The site on the S-adenosylmethionine decarboxylase proenzyme from Thermoprotei posed a problem of mixed chemistry. Its strands and loops set hydrophobic side chains beside charged groups, serines and exposed backbone. A binder had to cover the greasy parts without leaving polar groups buried and unpartnered.

Target sequence: MMGVVSLPRVIGKQVYGSLYECDTTVLGEQKVLEQIVRKAAEEGNMTLLDVKAWKIGDGVSIVAIVLESHITIHTWPEYNFATVDVYSCGSHTDPRKAFLYIVKELKARRYTMNEADRSSEF

The starting design was a three-helix minibinder of 86 residues: SKRERFLLRFEAMRNALLYMAAEGQDAMLEYVFDAGQKALRRIIKKFAAEGDDDDDDDEEGLLALRDEKMAELRAQIAAVRARRRQ

Folding the sequences together gives this model.
Amino acid sequence: MMGVVSLPRVIGKQVYGSLYECDTTVLGEQKVLEQIVRKAAEEGNMTLLDVKAWKIGDGVSIVAIVLESHITIHTWPEYNFATVDVYSCGSHTDPRKAFLYIVKELKARRYTMNEADRSSEF
Amino acid sequence: SKRERFLLRFEAMRNALLYMAAEGQDAMLEYVFDAGQKALRRIIKKFAAEGDDDDDDDEEGLLALRDEKMAELRAQIAAVRARRRQ
């Protein structure tokens, strides 16, 4: 077949939001947050490839690279606040479950959760 | 079947990589391509160990399918990159 590539429709789901009134002692703990994001990937039925994490002041930024795309967490312990983004291109995954697991583990007493279907027209 | 479960995971990876190619994230794309290929081997070994009856689902057959699909994906990535540069 000639090299003309029919661009497939990319099917992705994004679940993201802000977490309020979190447990401050967890929000500054890079190692604890790394374990949380690893378990969140498992809860969402995602395949973890790598985790990168950095402390910035008292806060932590984490990127989990999964086969199906990524999970990010950014924390501000001084405000008991975090942001979470779960992005997956896999129909077998459950990004909402991964997001809610993080909400539970950070002990957020209030949060927002937004869901978007992602597709591309290749 | 093990084949269908493999293909679901392959398709997820393919969609993520095609998105990276369209966005010009070449370094991340190469990283995820290599890491994903290794992760798919681990997934295939896990599925093959689960003891299903389907002949197409043994480890060797699933690895051959992965190799075929990865080659097709490489061509698709190249095509997406070529369109982006135009």

All structures and outcomes here were computed, so they describe how good an interface was predicted to be and were never checked by experiment. Each trial changed the binder and was compared with the baseline, the best design up to that point.

## Trial 1: Ala12Ile and Leu18Tyr

Together, Ala12Ile and Leu18Tyr were predicted to destabilize the complex. In helix 1, Ala12 had rested against the target's Glu68, and Leu18 against its Pro8 and Phe122. The variant could not be placed reliably. Crowding was a plausible cause, but either larger side chain could have been responsible.

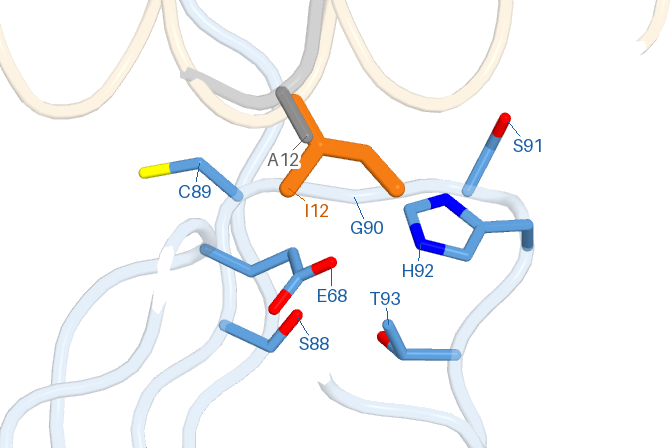
Ala12Ile, laid onto the earlier design's pose, with the old side chain gray, the new one orange and target residues including Glu68, Cys89 and Gly90 blue. Throughout, dashed lines are the polar contacts of just the one model drawn; the text follows the consensus of the predictions, so the two can differ.

## Trial 2: Tyr31Asn

Tyr31Asn was inferior by the score. From helix 2, the tyrosine had hydrogen-bonded to the target's Asp50 and lain against both that residue and Ile65. No dependable binding arrangement emerged with asparagine, which is polar but probably lacked the reach and surface to replace the ring.

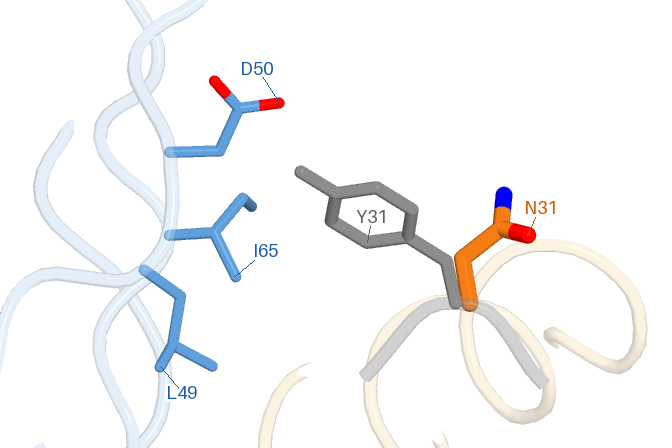
Tyr31Asn beside the target's Leu49, Asp50 and Ile65.

## Trial 3: Ala75Phe

Ala75Phe left the score about level, and the baseline stayed. The alanine, in helix 3, had only grazed the target's Val5, and phenylalanine found no lasting partner. Extra hydrophobic surface apparently offered little with nothing to cover.

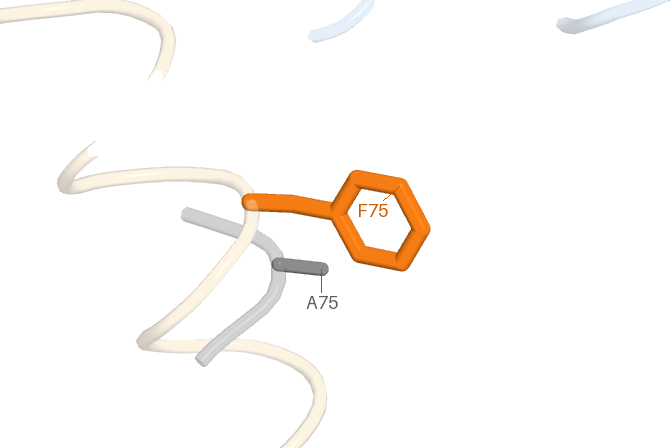
Ala75Phe, with no target residue near enough to be drawn.

## Trial 4: Ala12Leu

Ala12Leu was predicted to destabilize the complex. Alanine had fitted against the target's Glu68, whereas the leucine variant had no trustworthy placement. This single change suggested that position 12 had little room for bulk, which may also have mattered in the first trial.

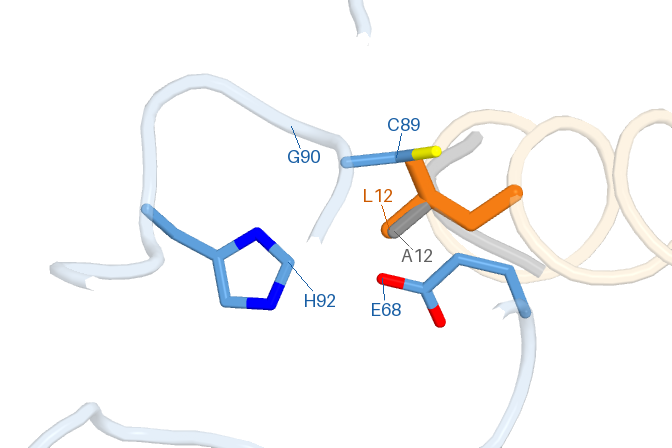
Ala12Leu near the target's Glu68, Cys89, Gly90 and His92.

## Trial 5: Met13Val and Met28Val

The pairing of Met13Val and Met28Val proved inferior by the score. Met13 in helix 1 had touched the target's Leu67, and Met28 in helix 2 its Ile65. The new complex was too uncertain to read. Valine is shorter and less suited to helices than methionine, either of which could have hurt at either position.

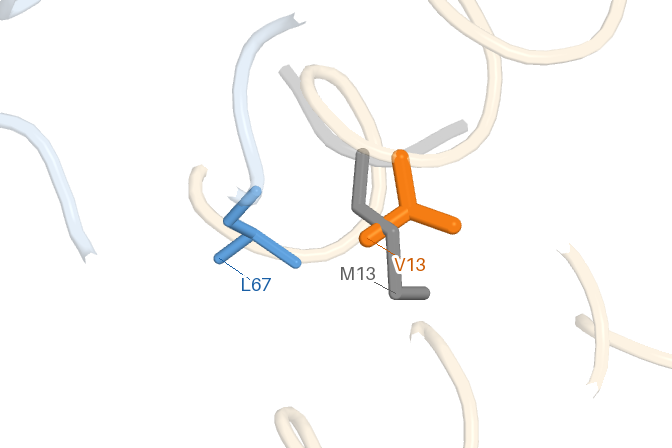
Met13Val next to the target's Leu67.

## Trial 6: Ala12Gly

Ala12Gly was predicted to stabilize the complex and became the baseline. Where alanine had pressed on the target's Glu68, glycine lightly brushed its Leu67, Glu68, Cys89 and Gly90. In helix 3, Gln76 gained a hydrogen bond to the backbone of the target's Ser6, and both Gln76 and Val80 met the target's Leu7. Removing one methyl group may have let the whole binder settle closer.

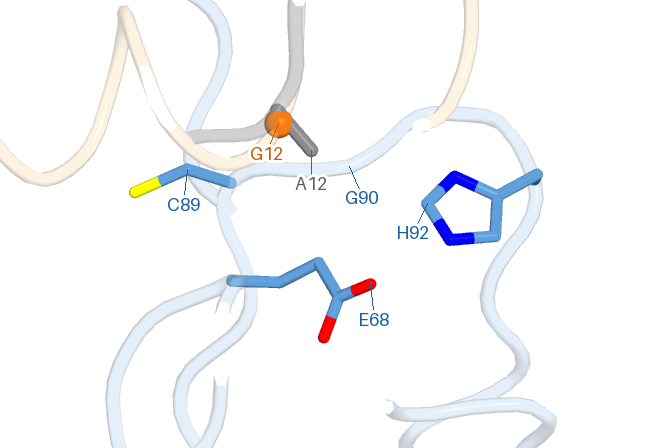
Ala12Gly beside the target's Glu68, Cys89, Gly90 and His92.

## Trial 7: Leu18Ala and Arg83Leu

With Leu18Ala and Arg83Leu, the design was far inferior by the score. Leu18 had covered the target's Pro8 and Phe122, while Arg83 in helix 3 had skimmed its Leu7 and Phe122. No reliable complex resulted. Lost hydrophobic packing at position 18 was one likely cost, though the two changes were not separated.

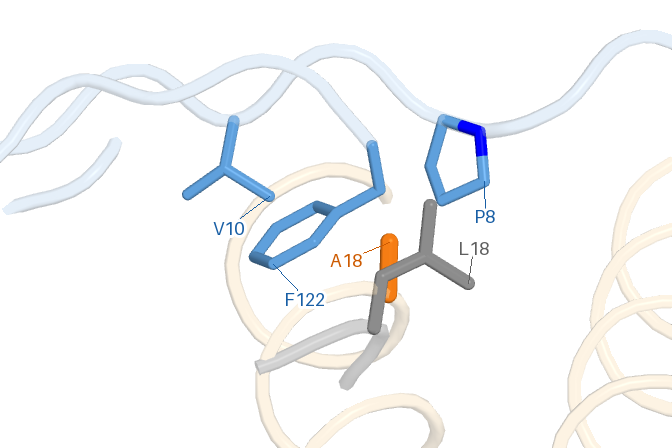
Leu18Ala among the target's Pro8, Val10 and Phe122.

## Trial 8: Arg9Gly and Tyr31Phe

Arg9Gly with Tyr31Phe was predicted to destabilize the complex severely. Arg9 in helix 1 had leaned on the target's His92, and Tyr31 had hydrogen-bonded to its Asp50. Glycine removed the first side chain and phenylalanine lacked the second's hydroxyl. Either loss could have explained why the binder no longer docked convincingly.

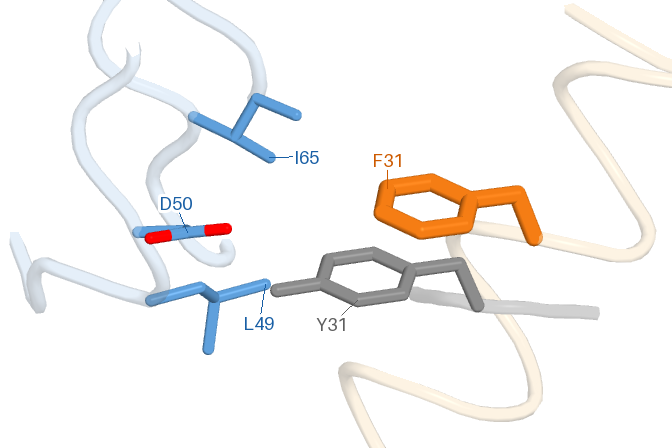
Tyr31Phe with the target's Leu49, Asp50 and Ile65.

## Trial 9: Asn15Val and Val80Trp

By the score, Asn15Val plus Val80Trp was greatly inferior. Asn15 in helix 1 had contacted the target's Val10 and Cys89, hydrogen-bonding to the latter's backbone, and Val80 had met the target's Leu7. Valine's side chain cannot make that bond, and tryptophan may have been too large, but the uncertain structure could not distinguish these explanations.

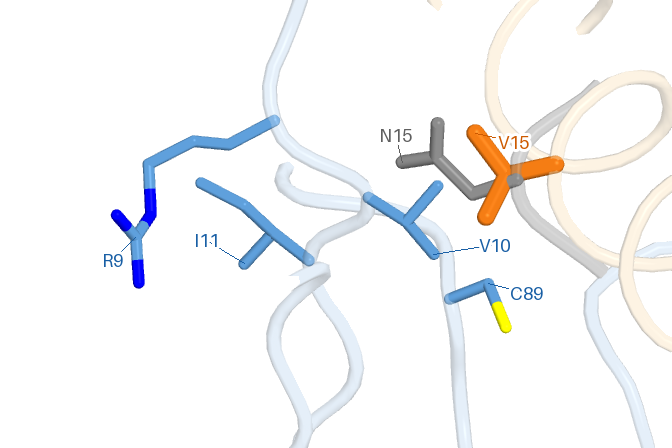
Asn15Val near the target's Arg9, Val10, Ile11 and Cys89.

## Trial 10: Ala16Asn

Ala16Asn was superior by the score and joined Gly12 in the baseline. Alanine, in helix 1, had hardly reached the target's Leu67, Glu68, Ser69 and Cys89. Asparagine hydrogen-bonded to the backbone of the first and nestled against the other three, while the binder's Glu11 gained a hydrogen bond to the target's Ser91. A small amide seemed to fill the gap while satisfying the loop's polar backbone.

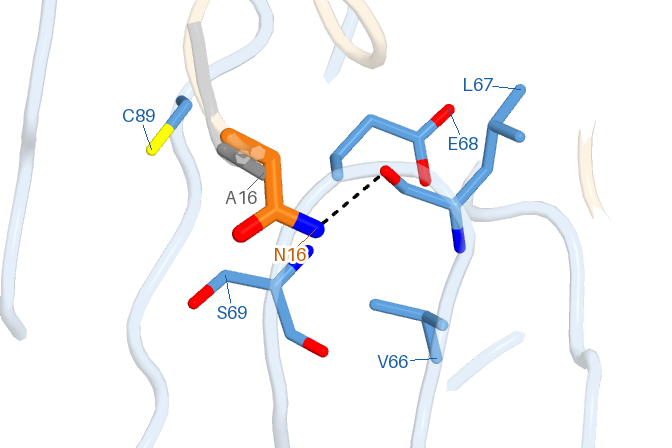
Ala16Asn among the target's Leu67, Glu68, Ser69 and Cys89.

## Trial 11: Met13Glu and Leu18Tyr

Combining Met13Glu and Leu18Tyr was predicted to destabilize the complex. Glu13 still touched the target's Leu67, Tyr18 retained the target's Pro8, Val10 and Phe122, and the binder's Tyr19 added a hydrogen bond to that valine's backbone. The contacts alone did not explain the result. Placing a charge or a hydroxyl against hydrophobic partners may have carried a cost in shed water.

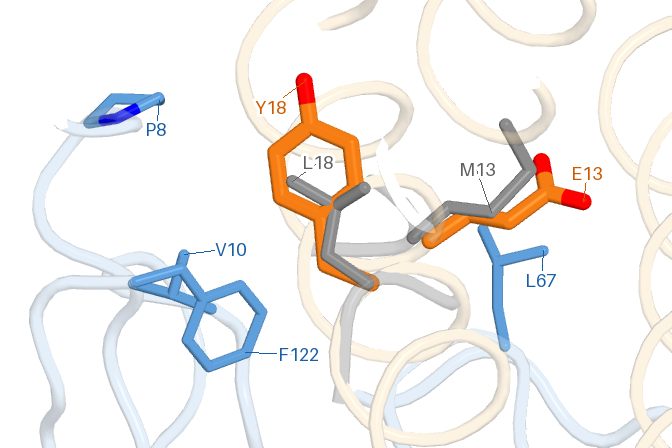
Leu18Tyr and Met13Glu with the target's Pro8, Val10, Leu67 and Phe122.

## Trial 12: Asn16Arg

Asn16Arg came out far inferior by the score. It removed the amide that had bonded to the backbone of the target's Leu67, and the binder's position became uncertain. A space that suited asparagine better than alanine was probably too tight for a long, charged side chain, even with the target's acidic Glu68 nearby.

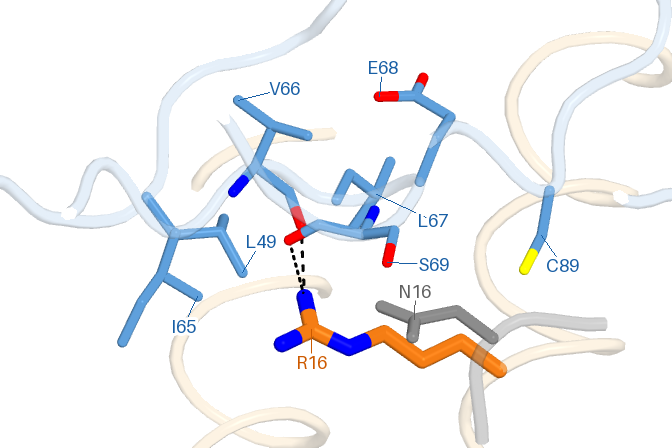
Asn16Arg near the target's Leu67, Glu68, Ser69 and Cys89.

## Trial 13: Tyr19Met and Leu63Phe

Tyr19Met and Leu63Phe were jointly predicted to stabilize the complex, and both were carried forward. In helix 1, Tyr19 had contacted the target's Val10, and flexible methionine extended that contact to its Ser119 and Ser120. Position 63 in helix 3 had no consistent target partner before or after, and the binder's Ile43 lost the target's Thr47. Methionine's wider reach may have helped, but so might an effect of Phe63 within the binder.

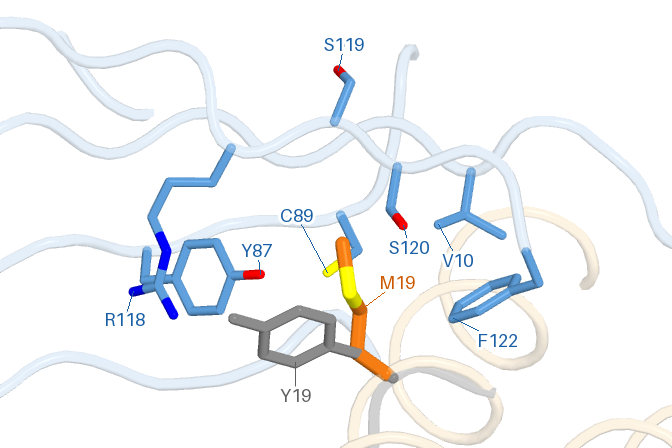
Tyr19Met beside the target's Val10, Arg118, Ser119 and Ser120.

## Trial 14: Leu18Phe and Arg83Val

A large destabilization was predicted for Leu18Phe with Arg83Val. Phe18 kept the target's Pro8 and Val10 but lost its Phe122. Val83 gave up arginine's contact with the target's Leu7 and its hydrogen bond to the Phe122 backbone. The binder's Met19 also left the target's Ser119 and Ser120, and its Ala75 left the target's Val5. The pair appeared to loosen the hold on the end of the target chain in particular.

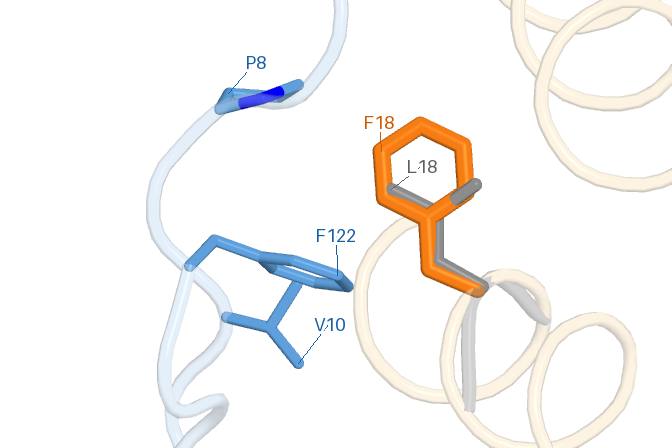
Leu18Phe among the target's Pro8, Val10 and Phe122.

## Trial 15: Gln76Trp and Val80Met

Gln76Trp and Val80Met made no clear difference to the score and were not kept. Position 76 exchanged the target's Val5 for its Pro8, retained its Leu7 and hydrogen-bonded to its Ser6 backbone. Met80, like valine, touched the target's Leu7 and Phe122. Elsewhere, the binder's Met19 reached that phenylalanine, its Arg83 lost the backbone bond there, and its Ala75 lost the target's Val5. Gains and losses seemed to cancel.

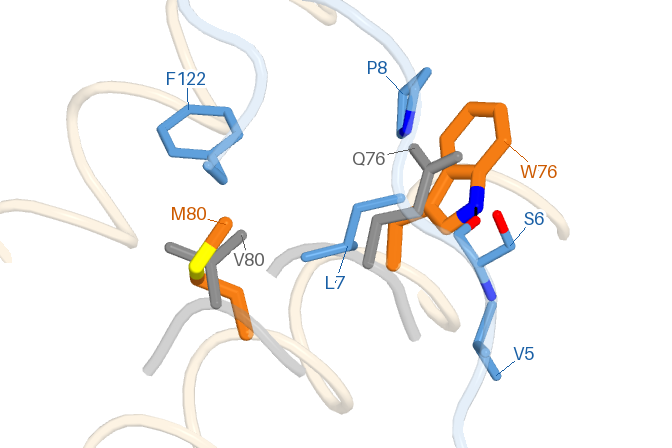
Gln76Trp and Val80Met along the target's Val5, Ser6, Leu7, Pro8 and Phe122.

## Trial 16: Ala39Asn

Ala39Asn was predicted to destabilize the complex strongly. Alanine, in helix 2, had made glancing contact with the target's Thr47 and Leu49. Asparagine pressed against that leucine, and the binder's Arg9 lost a hydrogen bond to the target's Asn45. Unlike at position 16, the amide found no hydrogen-bond partner on the target, and its bulk may have shifted the binder.

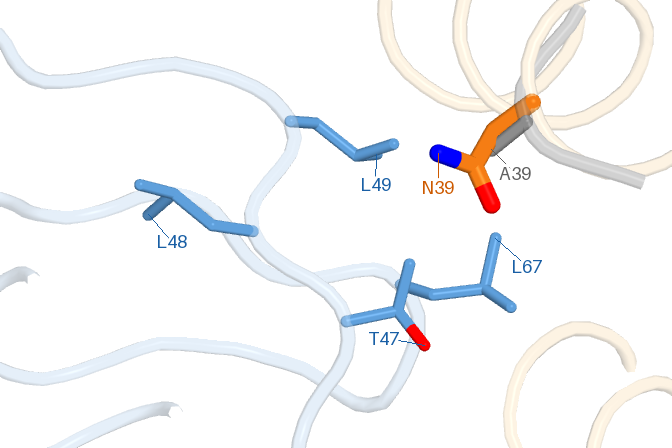
Ala39Asn near the target's Thr47, Leu48, Leu49 and Leu67.

## Trial 17: Asn15Tyr

The score rated Asn15Tyr far inferior. Tyrosine still touched the target's Val10 and Cys89, but the hydrogen bond to the Cys89 backbone disappeared. The binder's Leu18 lost the target's Pro8 and Val10, while its Met19 traded the target's Ser119 for Phe122. The ring probably disturbed its neighbours as well as removing a polar anchor.

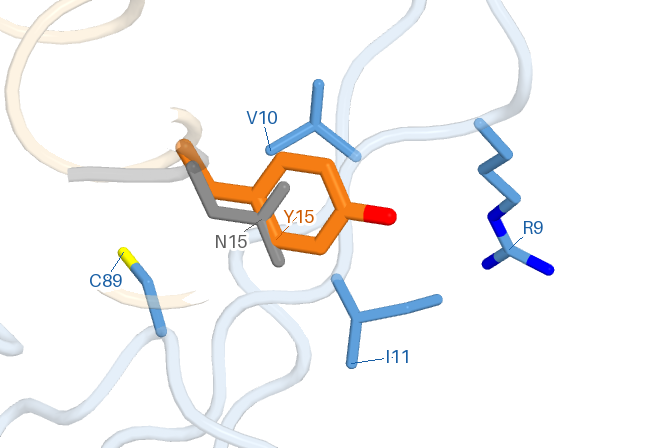
Asn15Tyr beside the target's Arg9, Val10, Ile11 and Cys89.

## Trial 18: Leu8Gly

Leu8Gly was predicted to destabilize the complex. This helix 1 position kept the hydrogen bond from its own backbone to the target's His92, but lost leucine's packing against that histidine. The side chain therefore seemed to matter, through that contact or by steadying the helix.

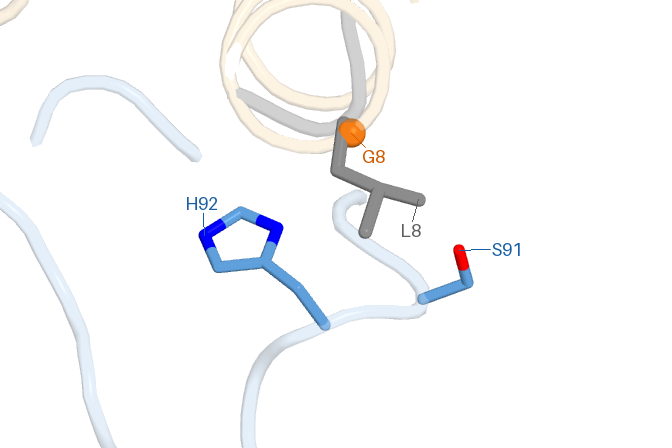
Leu8Gly next to the target's Ser91 and His92.

## Trial 19: Arg9Tyr

Arg9Tyr was inferior to the baseline by the score. Tyrosine preserved contact with the target's His92 and added its Leu67, and the binder's Tyr31 picked up the target's Ile65. Arginine's hydrogen bond to the target's Asn45 was gone, however, and the extra packing apparently did not repay it.

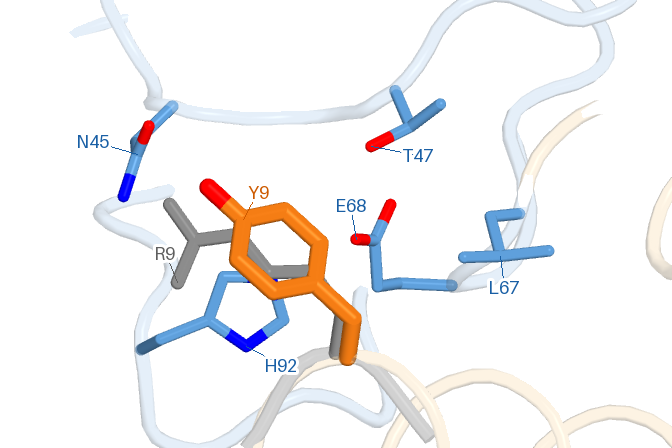
Arg9Tyr with the target's Asn45, Leu67 and His92.

## What the predictions favored

The best design was that of trial 13, carrying Ala12Gly, Ala16Asn, Tyr19Met and Leu63Phe. It was far superior to the start by the score, and its interface was modelled with confidence.

Final sequence: SKRERFLLRFEGMRNNLLMMAAEGQDAMLEYVFDAGQKALRRIIKKFAAEGDDDDDDDEEGLFALRDEKMAELRAQIAAVRARRRQ

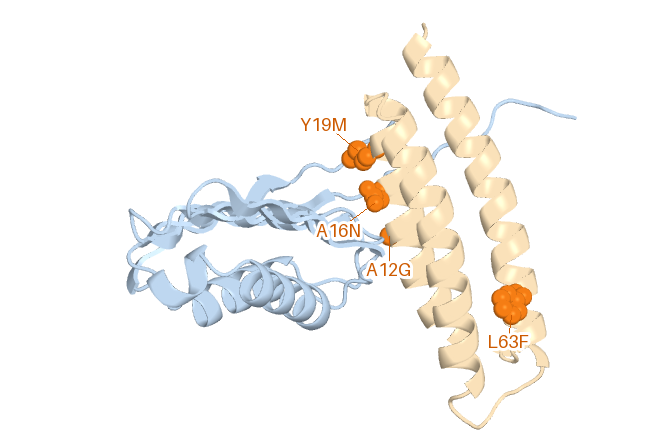
The whole final complex, with the target pale blue, the binder pale orange and side chains that differ from the start as orange spheres.

Helix 1 carried most of the modelled interface. Against the target's loops, the predictions favored glycine at binder position 12 and compact asparagines at 15 and 16, bonded to the backbone of the target's Cys89 and Leu67 respectively. They also favored leucine at 8 against the target's His92, and arginine at 9 reaching its Asn45. Hydrophobic Met13, Leu18 and Met19 completed this binder face, although their support came only from paired changes.

In helix 2, the predictions preferred tyrosine at 31, bonded to the target's Asp50, and a small alanine at 39. Helix 3 lay along the target's Val5, Leu7 and Phe122. It tolerated larger side chains at 76 and 80 together, whereas both paired changes that removed the binder's Arg83 fared poorly.

The predictions argued against bulk at binder positions 12, 15 and 16, against polar groups facing hydrophobic patches without a partner, and against trading the hydrogen bonds at 9 and 15 for aromatic surface.